A tyrosine, its broad ring followed directly by that of a phenylalanine, marks one helix of RNA polymerase subunit sigma-24 from the Parcubacteria group. This protein, possibly just one domain of it, is the target for a 70-residue minibinder.

Target sequence: MRRHIRDKTLVLRAKSGDKEAFGQLYDLYISKIYRFIYFKVSSQEEAEDLTSETFLKAWQYINSGSSKKITNFSALLYKIARNSVIDFYRRRSQGEILGEEALFLNEESYEEDLNEKIQVRSEMEGVERNLKKLKDEYREVIILRFIEEFRIGEIAKILDKPQGAVRVLIHRALKSLREEMEETK

Starting binder: MISEEDRKELEEQKEKLKKAMKEKDIKEIRKEIERLKELAEKTNYPGDIAYGAIILNANILLEFRKEKKR

Modelled complex:
């Protein structure tokens, strides 16, 4: 699949005002952006709202006069999504404690699914639960590297970091994840 | 909306991934990861969270196996 060429063509058409081309970009990326945000926020409603915001901002960016060199549209989307999540938490910084309440809500659903397939499901849910316990920077780089499978150079662009720093960050994030998984059995 | 053919292919690939994980076959796990990624792109929005979790788990298992070798 030649995603790179396809995206460039669709971006050029969208830049000319072709809303159908942007709709195709939306359809291609909506689920990936949603799951990226989903692992970073506490509720489905928040993830839906921030996903919509991400695509609105991407449309505005494409139609601005400021940038004509969109060489990697997917990386641009993830950078916008990341910034939208940061802005979301900045707006909420005045009193909400996230993480602990969400953890309590998920435990009951986890325990009701005991059967022959529980081992595989438990491994999947175990990683997800421990991912939520990680420092935000570690969780983010794990998602980018191991769910979205970006290359180091792409992650560096998304995070505004040197590639060497990204490699170190991934190493530290994996170590932190392993330690969390060993503690939860 | 997921077609019946796509649903069957998804189930088949999940079974292959589970088998590759049980056998700890790094090459087969990577192949099934790519297959599941293609299916996630082909199918629509519903189910992508589950696919992301599957991909994450397979990648982390693969990564932790590599570190133990070193």
């Amino acid at each position: 699949m030649r995603r790179h060429i396809r995206d460039k063509t669709l971006v050029l058409r969208a830049k000319s005002g072709d809303k159908e081309a942007f709709g195709q970009l939306y359809d291609l990326y909506i689920s990936k952006i949603y799951r990226f945000i989903y692992f970073k926020v506490s509720s489905q409603e928040e993830a839906e709202d921030l996903t919509s915001e991400t695509f609105l901002k991407a449309w505005q960016y494409i139609n601005s006069g400021s940038s004509k060199k969109i060489t990697n549209f997917s990386a641009l989307l993830y950078k916008i999504a990341r910034n939208s999540v940061i802005d979301f938490y900045r707006r909420r910084s005045q009193g909400e404690i996230l993480g602990e309440e969400a953890l309590f809500l998920n435990e009951e659903s986890y325990e009701e699914d005991l059967n022959e397939k529980i081992q595989v499901r438990s491994e999947m849910e175990g990683v997800e639960r421990n991912l939520k316990k990680l420092k935000d920077e570690y969780r983010e780089v794990i998602i980018l590297r191991f769910i979205e499978e970006f290359r180091i150079g792409e992650i560096a662009k998304i995070l505004d970091k040197p590639q060497g720093a990204v490699r170190v960050l991934i190493h530290r994030a994996l170590k932190s994840l392993r330690e969390e998984m060993e503690e939860t059995k | 909306m997921i077609s019946e053919e796509d649903r069957k292919e998804l189930e088949e690939q999940k079974e292959k991934l589970k088998k590759a994980m049980k056998e700890k076959d790094i090459k087969e796990i990577r192949k099934e990861i790519e297959r599941l990624k293609e299916l996630a792109e082909k199918t629509n929005y519903p189910g992508d969270i589950a696919y992301g979790a599957i991909i994450l788990n397979a990648n982390i298992l693969l990564e932790f196996r590599k570190e133990k070798k070193r």

All structures and binding outcomes here are computed rather than measured. The starting binder has no reliable pose, and every replacement is made in the binder.

The first variant, G52E+N57L+E67W, is predicted to bind worse than the start. All three positions lie on helix 3, but neither design settles on the target, so contacts cannot explain the difference.

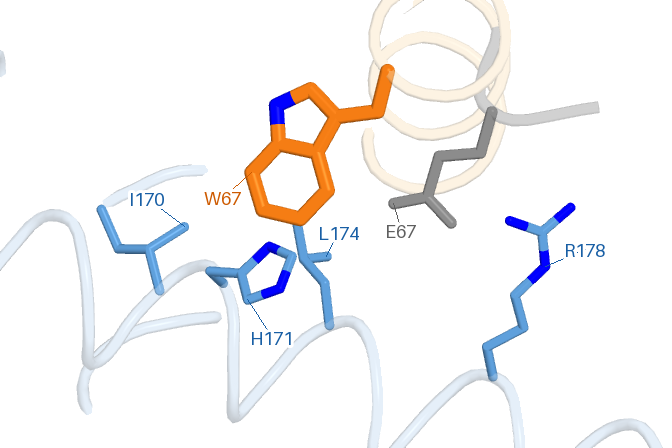
E67W beside the target's Leu174 and Arg178, with the old side chain gray, the new one orange and target residues blue. These views use one predicted model apiece and draw its polar contacts as dashes; the text follows the consensus of the predictions, so the two can differ.

I49P+I54Y, also made from the start, is predicted to strengthen binding. A defined pose appears, with Pro49 against the target's Tyr38 and Tyr54 against its Met124. Proline suits the beginning of a helix, and both rings offer nonpolar surface, so either could be responsible. Both are carried forward.

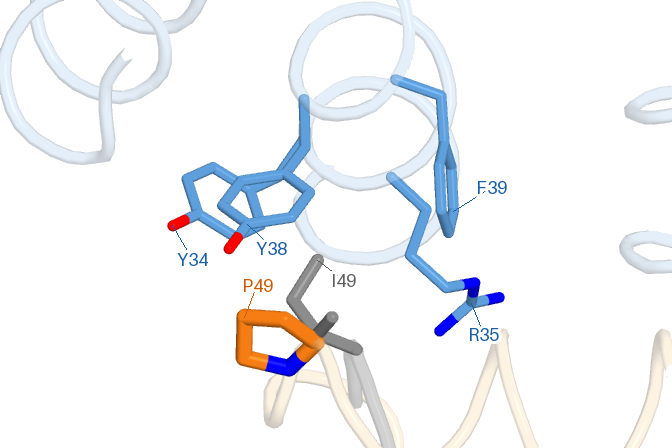
I49P with the target's Tyr34, Arg35, Tyr38 and Phe39.

With P46W+L56H+N57P, the modelled interaction gets much weaker, and the pose dissolves. Before, loop residue Pro46 made a backbone hydrogen bond to the target's Arg35, Leu56 lay against its Val127 and Ile147, and Asn57 hydrogen-bonded to its backbone at Met124 and Val127. A polar histidine on a greasy patch and a proline in mid-helix are both plausible causes.

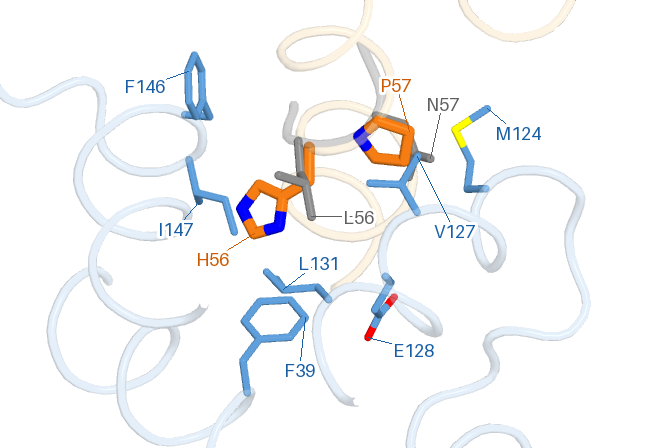
L56H+N57P laid onto the earlier pose, near the target's Met124, Val127 and Ile147.

E15Y+K18E+F64W outperforms the best design so far in silico and is kept. On helix 1, position 15 stays clear of the target, while position 18 moves from the target's Met124 to its Val120. On helix 3, Trp64 keeps the target's Arg178 and trades Leu174 for Met181. Leu56 also reaches the target's Leu131, and other contacts rearrange, so no single replacement can claim the gain.

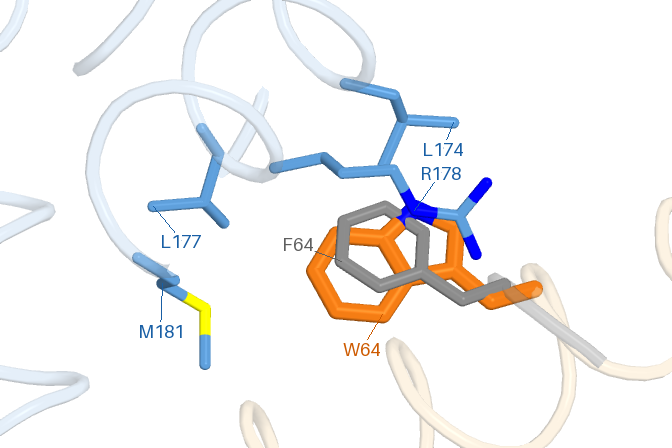
F64W with the target's Leu174, Arg178 and Met181.

Y45M+N57V is predicted to be strongly deleterious. Loop residue Tyr45 had a backbone hydrogen bond to the target's Ser31, whereas methionine finds no lasting contact. Val57 touches the target's Met124 and Val127 as asparagine did, but its branched side chain is less comfortable in a helix, which may contribute.

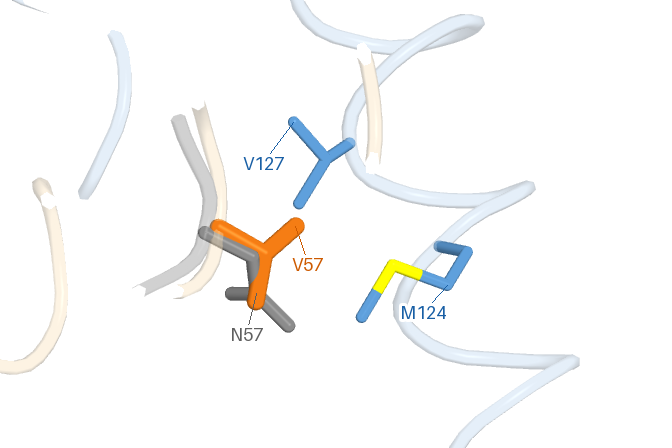
N57V beside the target's Met124 and Val127.

Y51I+N57W underperforms in silico. Isoleucine gives up the contact that Tyr51, on helix 3, had with the target's Arg35. Trp57 keeps the target's Met124 and Val127 and adds Glu123, so touching more residues does not guarantee an improvement.

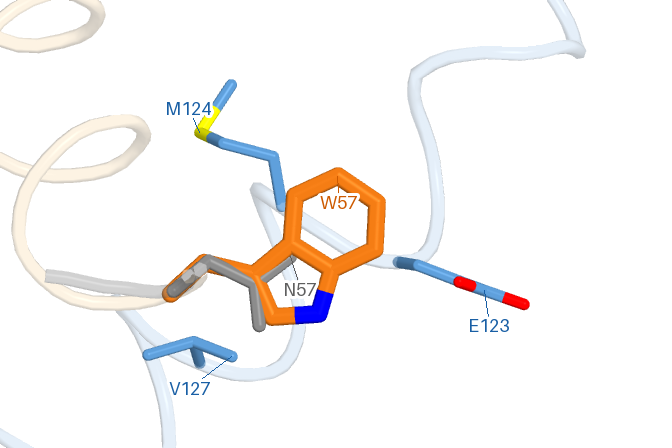
N57W with the target's Glu123, Met124 and Val127.

E18R+Y54I+L56V is predicted to weaken binding sharply, and no dependable pose remains. Glu18 had rested on the target's Val120, Tyr54 on its Met124, and Leu56 among its Val127, Leu131, Ile142 and Ile147. Valine may be too short for that hydrophobic cluster, though the lost ring and reversed charge are also suspects.

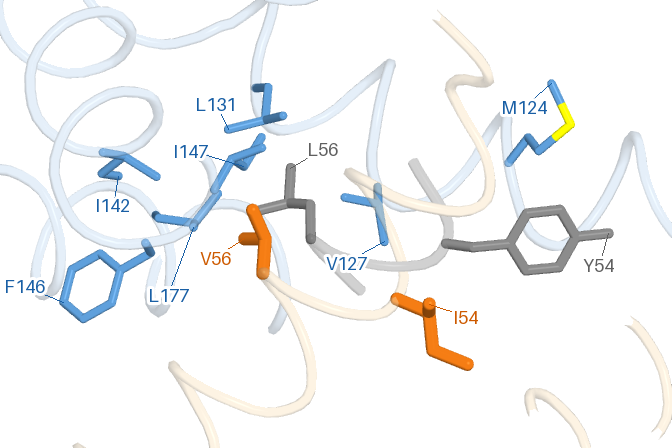
Y54I+L56V near the target's Met124, Val127, Leu131 and Ile147.

For Y51K+E63D, the prediction is much worse binding, again without a settled pose. Lysine puts a positive charge where Tyr51 met the target's positive Arg35. Aspartate keeps the charge of Glu63 but shortens the chain that lay against the target's Phe146 and Leu174. Either could disturb helix 3.

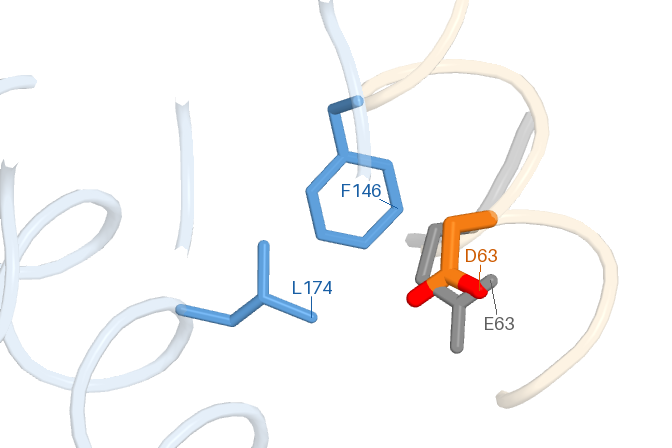
E63D beside the target's Phe146 and Leu174.

The modelled interaction also gets much weaker with G52A+N57V+K68E. Ala52 contacts the target's Ile147, which glycine only brushed, Val57 retains the contacts of asparagine, and the formerly free position 68 grazes the target's Arg178. Tyr45 loses its bond to the target's Ser31 while Pro46 regains one to Arg35. These shifts explain little, but both variants carrying N57V fare badly, which casts suspicion on it.

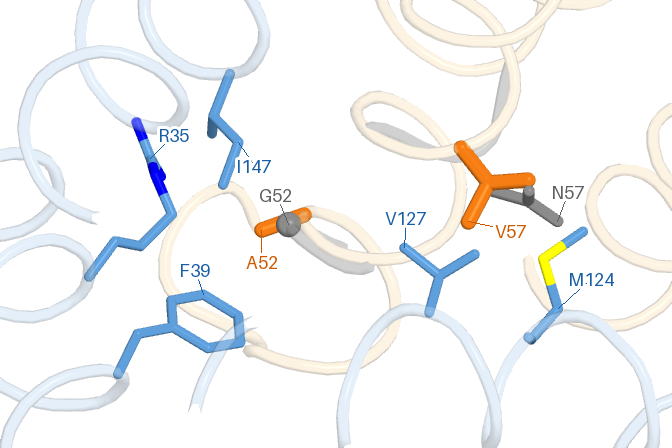
G52A+N57V with the target's Phe39, Met124, Val127 and Ile147.

K14M+D48N+Y51I is predicted to be beneficial and becomes the best design so far. Met14 on helix 1 and Asn48 in the loop, both previously without steady contacts, now approach the target's Ile118, methionine firmly and asparagine lightly. Ile51 only skims the target's Arg35, so the tyrosine is evidently dispensable here. Glu18 shifts into a salt bridge with the target's Arg121, despite the like charge of Glu123 nearby. The new hydrophobic and ionic contacts may both help.

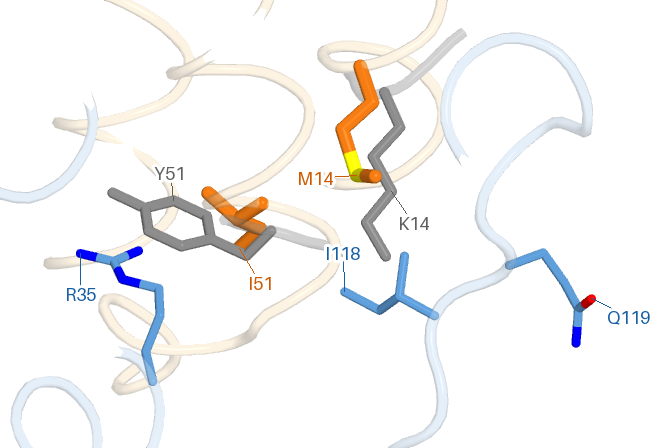
K14M+Y51I with the target's Arg35, Ile118 and Gln119.

R7P+E18F is predicted to bind far worse. Arg7 loses its hydrogen bond to the backbone of the target's Lys117, and position 18 loses both the salt bridge to the target's Arg121 and contact with Met124. The pose shifts, and Met14 leaves the target's Ile118. Neither new side chain can supply those polar links, so helix 1 has probably lost its anchors.

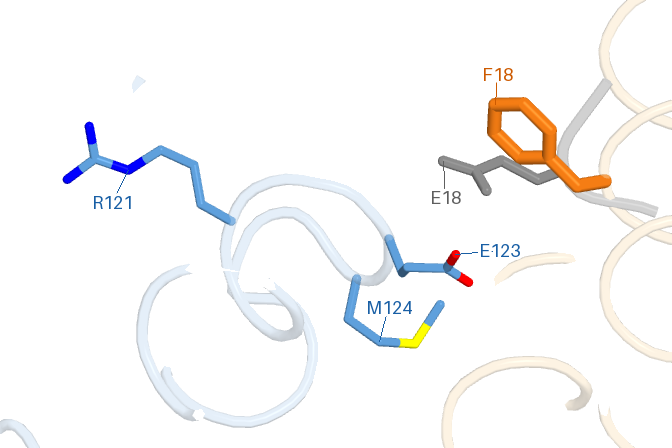
E18F near the target's Arg121, Glu123 and Met124.

Y45M+P46M+A53L is predicted to strengthen binding, and all three replacements stay. Met45 adds the target's Glu116 to the Ile118 contact that tyrosine had. Met46 makes a backbone hydrogen bond to the target's Arg35, which proline had come to touch only lightly, and Asn48 gains one to the backbone of its Glu116. Ala53 scarcely reached the target's Met124 and Val127, but leucine meets its Phe39 and Glu128, perhaps filling a gap. Y45M earlier belonged to a losing variant, a reminder that a group's outcome does not judge each member.

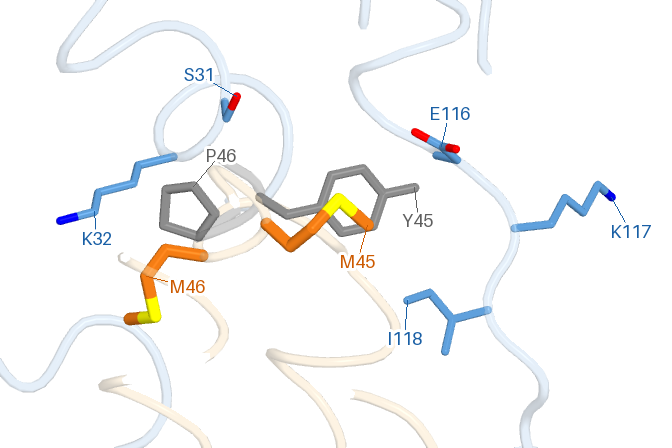
Y45M+P46M with the target's Ser31, Glu116 and Ile118.

With G52A+W64F, the modelled interaction gets stronger, and the pair is retained. Alanine's methyl group sits against the target's Phe39 and Ile147, where glycine offered almost nothing, and may also steady the helix. Phe64 returns from the target's Met181 to its Leu174 while keeping Arg178, and Glu63 gains contact with that leucine too. The earlier gain that included Trp64 may therefore have come from its companions.

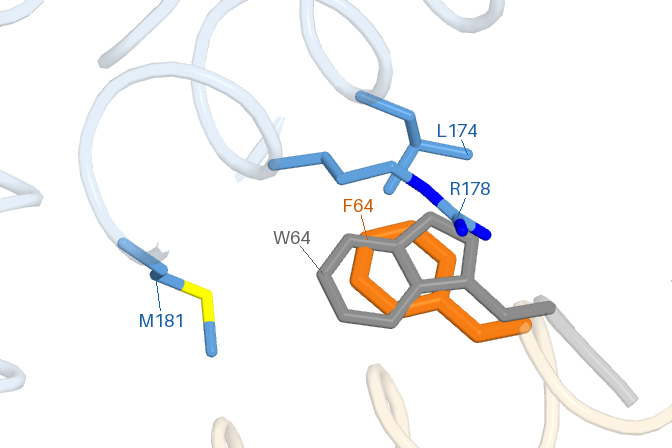
W64F with the target's Leu174, Arg178 and Met181.

E11Y+A52D+N59D underperforms badly in silico and has no reliable pose. Glu11 had hydrogen-bonded to the backbone of the target's Gln119, and Asn59 to its Phe146 backbone and Glu149. Asp59 cannot donate such bonds and would face a like charge, while Asp52 would press a charge against the target's Phe39 and Ile147.

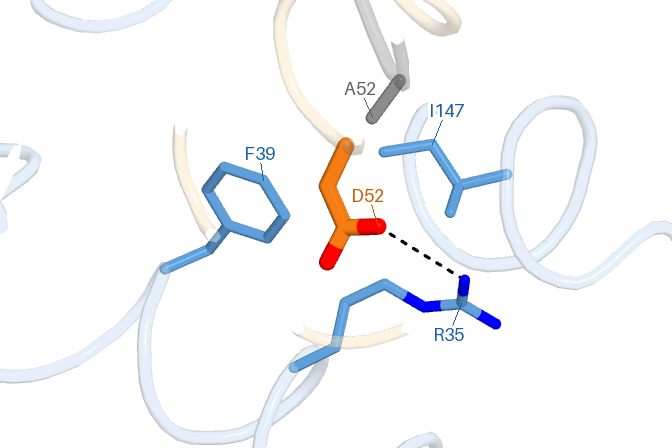
A52D near the target's Arg35, Phe39 and Ile147.

A52S+Y54P is predicted to weaken binding greatly. Serine touches the target's Arg35 instead of Phe39 and Ile147, and Glu11 no longer rests against the target's Gln119. Pro54 still meets the target's Met124 but probably distorts helix 3.

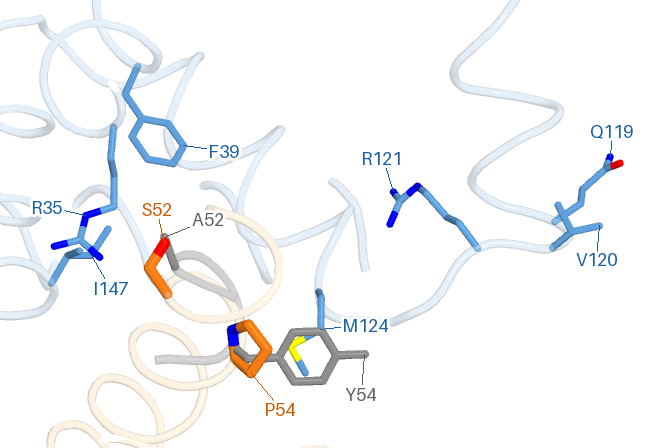
A52S+Y54P with the target's Arg35, Phe39, Met124 and Ile147.

The best design overall is the one completed by G52A+W64F. It has a confidently modelled interface and is predicted to bind far better than the start.

Final binder: MISEEDRKELEEQMYKLEKAMKEKDIKEIRKEIERLKELAEKTNMMGNPAIALYILNANILLEFRKEKKR

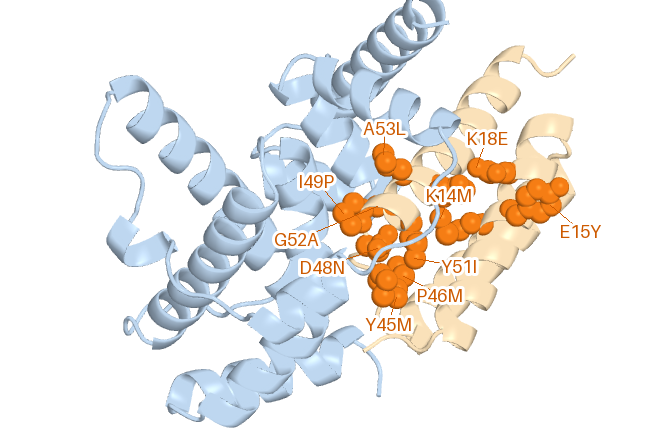
The final complex, with the target pale blue, the binder pale orange and side chains that differ from the start as orange spheres.

The predictions favor a binder whose helix 3 carries most of the interface on nonpolar side chains. Pro49 meets the target's Tyr38, small Ala52 and longer Leu53 share its Phe39, Tyr54 covers its Met124, Leu56 reaches its Leu131 and Ile147, and Ile60 and Phe64 continue across its Phe146, Leu177 and Leu174. Methionines at binder positions 14 and 45 flank the target's Ile118.

Around this core, the models favor matched polar groups: Glu11 and Asn48 for the target's loop backbone, Asn59 for its Phe146 backbone and Glu149, and Glu18, Lys37 and Glu67 opposite its Arg121, Glu149 and Arg178, respectively. Asparagine at binder position 57, beside the target's Met124, is never bettered.

Because replacements come in groups, the cautions are inferences. The predictions disfavor proline within helix 3, polar side chains at binder positions 52 and 56, shortening Leu56 or Glu63, valine at 57, and removing the polar anchors of helix 1.